Q: The target is a cupin type-2 domain-containing protein: MDQNPVERVTLASLDLGDAARFSAVDVRRITIAPSIHPGAHWHDGPVFGVVESGSVHFRVGDQDEVILRSGDTFFEPGNATITRFDATNEGVTFLAWFPHPTGADPELTMGEFPPQDSTTPTAPRAR
The starting antibody Fv, numbered sequentially along each chain, is: VH: QVQLVQSGAEVRKPGASVKVSCKASGDPFVNLGFSWVRQAPGQGLEWMGSIYRVWGKPAYAQKFQGRVTITADESTSTAYMELSSLRSEDTAIYYCARIDKESLTMDSWGKGTLVTVSS VL: DIQMTQSPSTLSASIGDRVTITCRASEGNGSYLAWYQQKPGKAPKLLIYKASTQQSGAPSRFSGSGSGTDFTLTISSLQPDDFATYYCQQYYRQRYTFGGGTKLEIK

This is the structural model for those sequences.
Amino acid sequence: MDQNPVERVTLASLDLGDAARFSAVDVRRITIAPSIHPGAHWHDGPVFGVVESGSVHFRVGDQDEVILRSGDTFFEPGNATITRFDATNEGVTFLAWFPHPTGADPELTMGEFPPQDSTTPTAPRAR
Amino acid sequence: QVQLVQSGAEVRKPGASVKVSCKASGDPFVNLGFSWVRQAPGQGLEWMGSIYRVWGKPAYAQKFQGRVTITADESTSTAYMELSSLRSEDTAIYYCARIDKESLTMDSWGKGTLVTVSS
Amino acid sequence: DIQMTQSPSTLSASIGDRVTITCRASEGNGSYLAWYQQKPGKAPKLLIYKASTQQSGAPSRFSGSGSGTDFTLTISSLQPDDFATYYCQQYYRQRYTFGGGTKLEIK
Repeated sequence: MDQNPVERVTLASLDLGDAARFSAVDVRRITIAPSIHPGAHWHDGPVFGVVESGSVHFRVGDQDEVILRSGDTFFEPGNATITRFDATNEGVTFLAWFPHPTGADPELTMGEFPPQDSTTPTAPRAR
Repeated sequence: QVQLVQSGAEVRKPGASVKVSCKASGDPFVNLGFSWVRQAPGQGLEWMGSIYRVWGKPAYAQKFQGRVTITADESTSTAYMELSSLRSEDTAIYYCARIDKESLTMDSWGKGTLVTVSS
Repeated sequence: DIQMTQSPSTLSASIGDRVTITCRASEGNGSYLAWYQQKPGKAPKLLIYKASTQQSGAPSRFSGSGSGTDFTLTISSLQPDDFATYYCQQYYRQRYTFGGGTKLEIK
């Protein structure tokens, strides 16, 4: 059995679309205390991360929930609801990369995406 | 059930500062943070600013930018609002409120703190 | 910040009436719109959030509707306990703006 001195494993291949343009990236280390549940949120752009320690319940939209642990990567699409990012009783520390246009701070919006369009009539929303 | 206990009434002269506290009790798992709202005599409600526990930084209403500072002490579940360069127009009741995880807005309110600014 | 125009500023109505109060936002930023009731000498009380979701404990006769920039609070059958001032509030993207208020007086 041959041993490769460099082992490569692709953890994800993510399509950001041809229109995605980013000229800066903020990198943050974030710690969420044990059992803290921040609630649903969304970002204007994509977020890439890796869990350093602890664990977190993670769900995008209505996809299946997963528990991310140390070494697990995750992706938050821009303009999509992250419906769960709740620390377990271990808490969680993770690194996150926030690509964005130069001169703009990465934004986090609490609640669900999409917000209502200001030009939409007052008719009831589709389910 | 959440209770928000605010510090007592204050009297200040123009040009001074005031700091009001707000201590939350109850279930911390639904509390996203604190917000401060004031109401001058006979007037409506006016948002001053908010602070969040996990997401977001302190945010201030444009009218109060530069005069208001909102802080929180997680260990005591207490938020503080400090307003500087006081004027007679700042005489008001200052409310704190909890920002709730489900509503994303002010579901529980303190009883208010009267701040009187007089020469 | 988003400005909120609330109307009417004062409303008189009889017990049993259906009452509507409106708010218009200077720009639309979703259905992040709340309604509060405030009685003299008391802190405001949340009635409706996310435009149409009823807060736990709010009487069922209160309902909210609207989207975009135009929002309405409706009281289906006015009761004596509904004498109060009502405020709308937008809270899009963690910024908050209250409407000017509507004082509801019962005839």

A: Every structure and outcome here is a computed prediction, not a laboratory measurement.

Q: What do light-chain N29I and Y32F do to binding? Asn29 has no lasting target contact, and Tyr32 grazes the target's Met110, Gly111 and Glu112.

A: They are predicted to impair it. Ile29 also makes no lasting contact, Phe32 only grazes Glu112, and the binder shifts. The lost hydroxyl may matter, but the two mutations can't be separated. The starting design remains the incumbent.

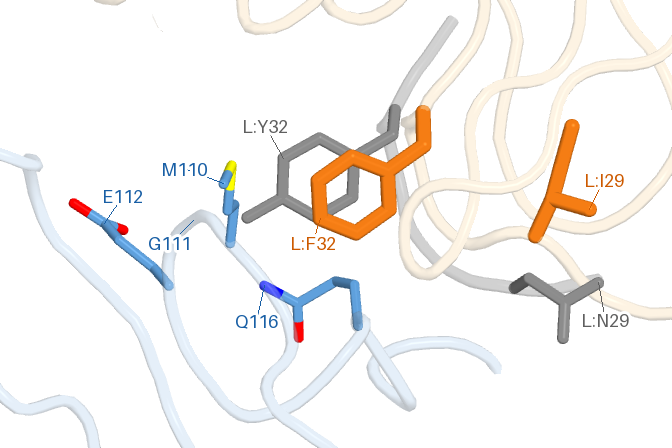
Light-chain N29I and Y32F near the target's Met110, Gly111 and Glu112, with old side chains gray, new ones orange and target residues blue. Only one of the repeated predictions is pictured each time, with dashes for its possible hydrogen bonds; the description keeps to bonds found in a majority of the models.

Q: Heavy-chain W55F comes with light-chain G30T. Trp55, in CDR-H2, packs against the target's Ile32, Pro38, His41, Phe85, Leu108 and Met110, while Gly30 forms a backbone hydrogen bond with its Gln116. Stronger binder, weaker binder or no change?

A: A weaker binder, as modelled. Phe55 keeps only Leu108 and Met110, and Thr30 loses the Gln116 bond. The smaller ring probably cannot span this largely hydrophobic patch.

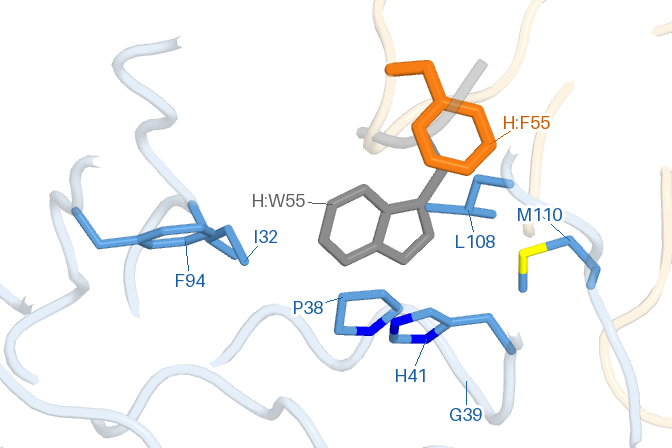
Heavy-chain W55F with the target's Ile32, Pro38, His41, Leu108 and Met110.

Q: At those same positions, are heavy-chain W55V and light-chain G30Q favourable or unfavourable?

A: Unfavourable in the prediction. Val55 barely reaches the target's Leu108, and Gln30 trades the backbone bond for packing on Pro114. Again the patch seems to need a large side chain, though position 30 may share the blame.

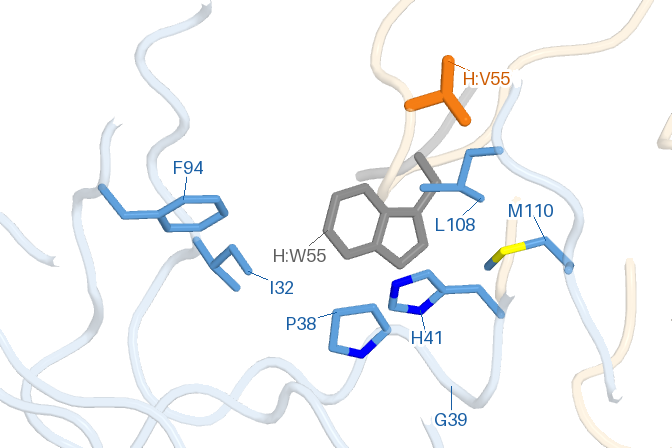
Heavy-chain W55V with the target's Ile32, Pro38, Leu108 and Met110.

Q: How do light-chain N29I and G30S affect binding? Of these CDR-L1 residues, only Gly30 holds the target, at Gln116.

A: Predicted binding is impaired, so the incumbent stays. Neither new residue makes a steady contact, and light-chain Tyr92 leaves the target's Pro115. Losing the Gln116 bond may loosen this edge.

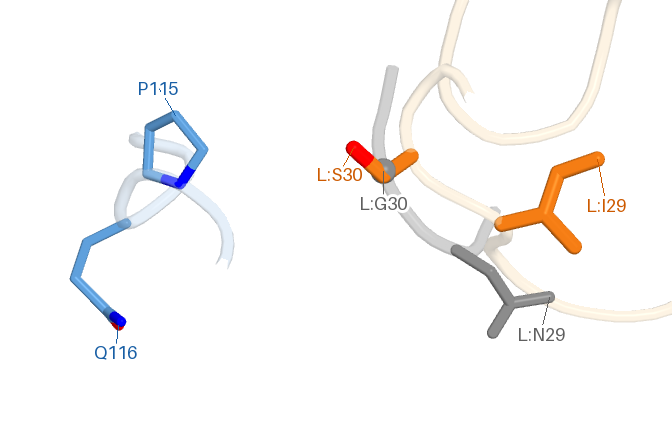
Light-chain N29I and G30S near the target's Pro115 and Gln116.

Q: Where would you sort heavy-chain F29I with light-chain R93H? Phe29 rests on the target's Ser35. Arg93, in CDR-L3, forms salt bridges with its Asp44 and Glu107 and hydrogen-bonds to Thr109.

A: Among the much weaker binders, by prediction. No reliable pose emerges, so new contacts can't be read. Histidine is shorter and mostly uncharged, which likely suits the acidic pair poorly.

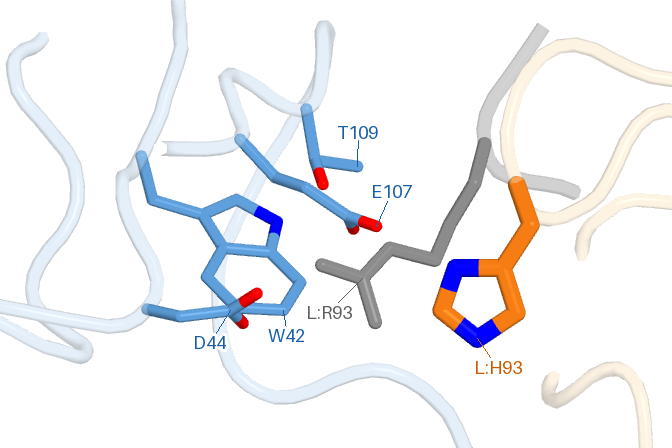
Light-chain R93H overlaid on the incumbent's pose, near the target's Asp44, Glu107 and Thr109.

Q: Are heavy-chain L104Q and light-chain Q94N favourable? Both old residues lie against the target's Met110, and Gln94 also hydrogen-bonds to the backbone of Leu108 and Met110.

A: They are computed to be favourable, and this variant becomes the incumbent. Gln104 packs on Met110 and Gly111, while Asn94 keeps both backbone bonds and packs on Thr109. The pose shifts, shedding some contacts, and light-chain Tyr91 gains packing and a hydrogen bond to Met110's backbone. The shorter amide may let the strand sit closer, but neither mutation can be credited alone.

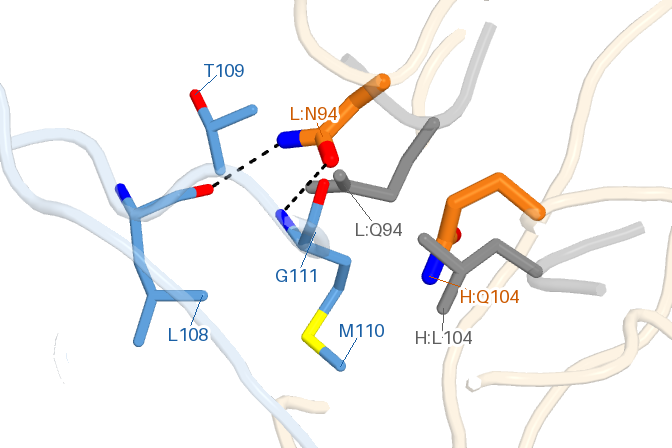
Heavy-chain L104Q and light-chain Q94N along the target's Leu108, Thr109, Met110 and Gly111.

Q: What do light-chain S31H and Y91R do? Ser31 brushes the target's Pro114 and Pro115, and Tyr91 has that hold on Met110.

A: They impair modelled binding. His31 gains a hydrogen bond to Glu112 and packs on both prolines. Arg91 keeps the backbone bond but loses the packing on Met110, and heavy-chain Trp55 leaves Pro38. Gains at the rim apparently don't repay those losses.

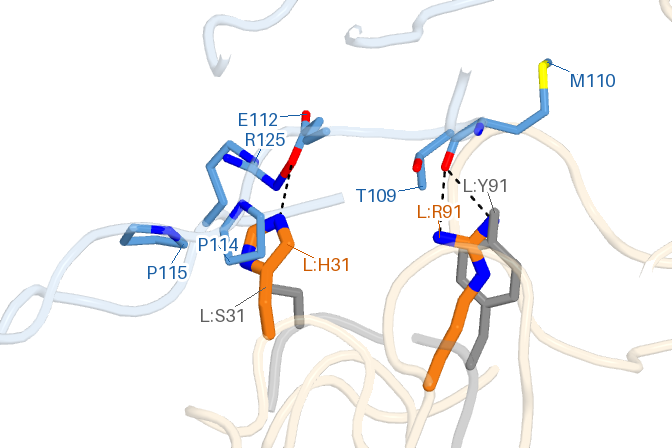
Light-chain S31H and Y91R with the target's Met110, Glu112, Pro114 and Pro115.

Q: Stronger, weaker or unchanged with light-chain Y32L and R93W? In the incumbent, Tyr32 packs on the target's Gly111 and hydrogen-bonds to Glu112's backbone, and Arg93 lies against its Trp42.

A: Far weaker in the prediction, with no trustworthy pose. Leucine has no hydroxyl to offer, and tryptophan removes a positive charge beside Asp44 and Glu107. Either could be responsible.

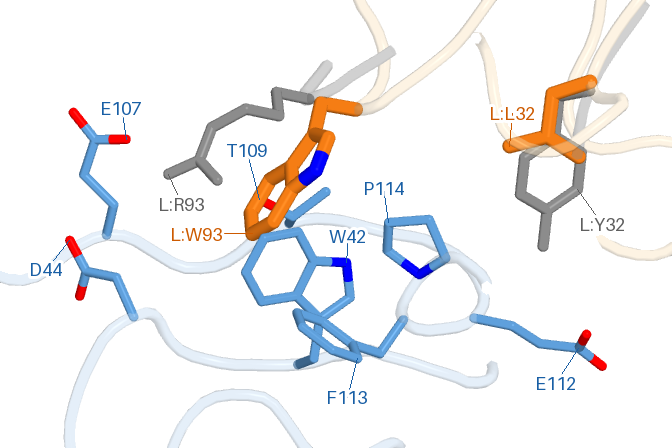
Light-chain Y32L and R93W overlaid on the incumbent's pose, near the target's Trp42, Asp44, Glu107 and Glu112.

Q: Do light-chain N29V and Y91F favour binding? Asn29 now touches the target's Pro114, and Tyr91 grips Met110.

A: They are predicted to be strongly unfavourable. The binder shifts, and neither new residue holds the target. Phenylalanine keeps the ring but lacks the hydroxyl, suggesting that the hydrogen bond seats the ring, though N29V may contribute.

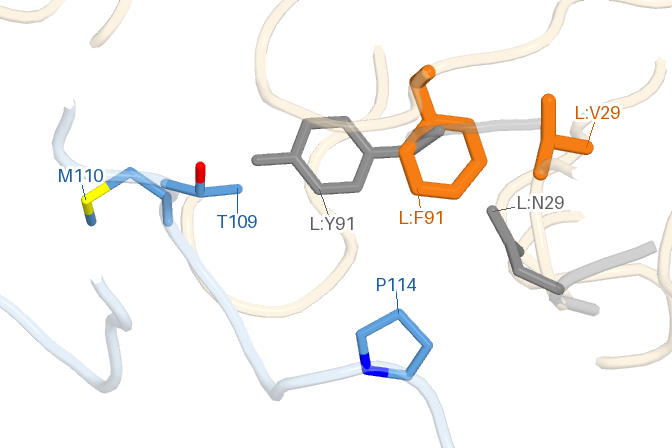
Light-chain N29V and Y91F near the target's Thr109, Met110 and Pro114.

Q: What is the effect of heavy-chain F29S with light-chain G30S? Neither old residue has a steady target contact in the incumbent.

A: They enhance predicted binding, and both are carried forward. Heavy-chain Ser29 just brushes the target's Ile36, light-chain Ser30 has no lasting contact, and heavy-chain Trp55 loses Met110. The contacts don't explain the gain. Unlike in the earlier G30S variant, however, there is no Gln116 bond to lose.

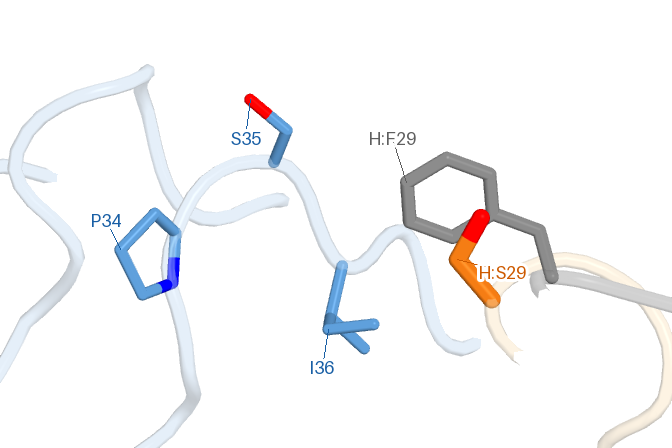
Heavy-chain F29S beside the target's Pro34, Ser35 and Ile36.

Q: Which bin takes light-chain Y32F and Y92W? Tyr32 holds the target's Gly111 and Glu112, while Tyr92 skims Pro114.

A: Weaker binder, as computed. Trp92 packs on Trp42 and Pro114, and Phe32 on Glu112 and Pro114, but the backbone hydrogen bond is gone. Extra aromatic packing seems a poor substitute for it.

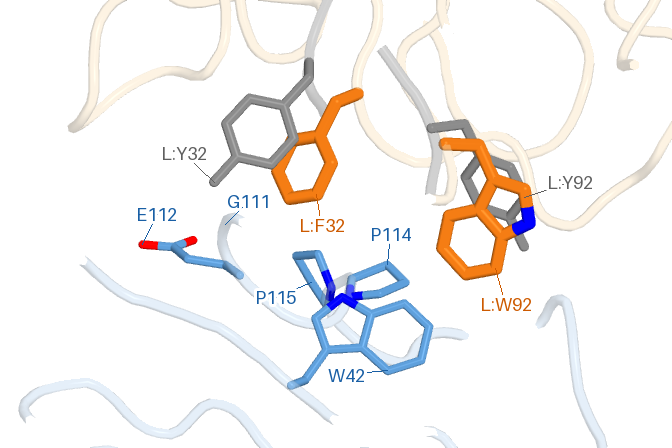
Light-chain Y32F and Y92W with the target's Trp42, Gly111, Glu112 and Pro114.

Q: Are heavy-chain V54P and light-chain Y32V favourable or unfavourable? Val54 sits on the target's Pro38, and Tyr32 on Gly111 and Glu112.

A: The prediction is unfavourable. Pro54 keeps Pro38, but Val32 loses contact. As the binder shifts, light-chain Tyr91 loses its packing on Met110 and Arg93 its salt bridge to Asp44. Valine is probably too short to do tyrosine's job, though proline could also distort its loop.

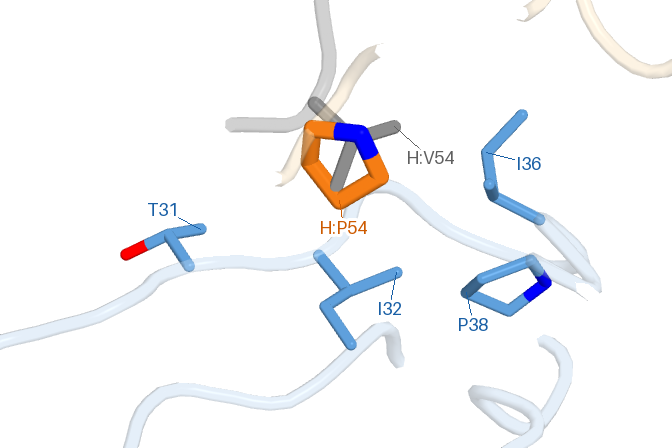
Heavy-chain V54P near the target's Ile32, Ile36 and Pro38.

Q: What do heavy-chain L32I and light-chain Y91P do? Leu32 lightly touches the target's Ile36, His37 and Pro38, and Tyr91 binds Met110.

A: They severely impair predicted binding. Ile32 grazes Pro38 and Met110, while Pro91 makes no steady contact. Proline offers neither an aromatic face nor a hydrogen-bond donor, making it the likelier cause.

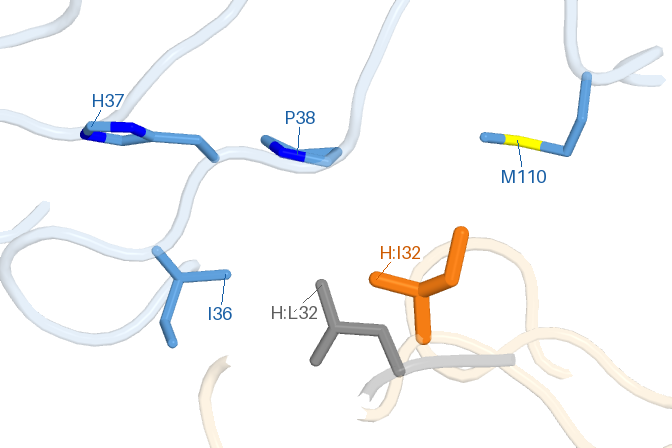
Heavy-chain L32I near the target's Ile36, His37, Pro38 and Met110.

Q: How would you sort light-chain Y32R and R93E? Tyr32 holds the target's Gly111 and Glu112, and Arg93 packs on Trp42 while pairing with Asp44 and Glu107.

A: As a far weaker predicted binder, with no dependable pose. Glutamate would face two like charges, so repulsion is plausible, and Tyr32's ring is lost as well.

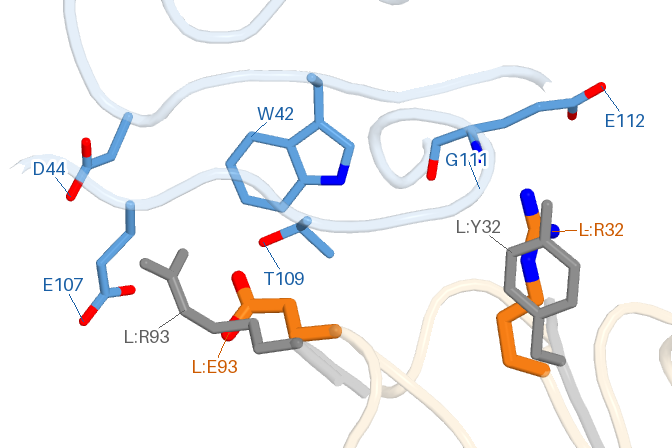
Light-chain Y32R and R93E overlaid on the incumbent's pose, near the target's Asp44, Glu107, Gly111 and Glu112.

Q: Which design is best overall?

A: The one with heavy-chain F29S and L104Q and light-chain G30S and Q94N. It is predicted to bind far better than the start, with a confidently modelled interface: VH: QVQLVQSGAEVRKPGASVKVSCKASGDPSVNLGFSWVRQAPGQGLEWMGSIYRVWGKPAYAQKFQGRVTITADESTSTAYMELSSLRSEDTAIYYCARIDKESQTMDSWGKGTLVTVSS VL: DIQMTQSPSTLSASIGDRVTITCRASEGNSSYLAWYQQKPGKAPKLLIYKASTQQSGAPSRFSGSGSGTDFTLTISSLQPDDFATYYCQQYYRNRYTFGGGTKLEIK

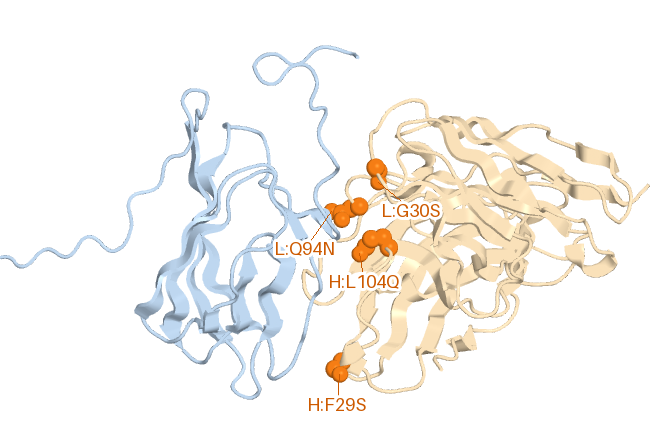
The final complex, with the target pale blue, the binder pale orange and side chains that differ from the start as orange spheres.

Q: What does this target want from a binder?

A: The predictions favour hydrogen bonds to its backbone from Leu108 to Glu112, supplied by a short amide at light-chain 94 and tyrosines at light-chain 32 and 91, with heavy-chain Tyr52 and Gln104 packing on Met110. They favour arginine at light-chain 93, facing the target's Asp44, Glu107 and Trp42, and a large aromatic at heavy-chain 55, over its Pro38 and Leu108. Heavy-chain Val54 also covers Pro38, Lys57 pairs with the target's Asp105, and Lys101 bonds to its His37 backbone.

The predictions argue against shrinking heavy-chain Trp55, replacing either light-chain tyrosine, removing Arg93's charge, or trading central contacts for packing at the rim. Since every variant pairs two mutations, each single-position preference remains an inference.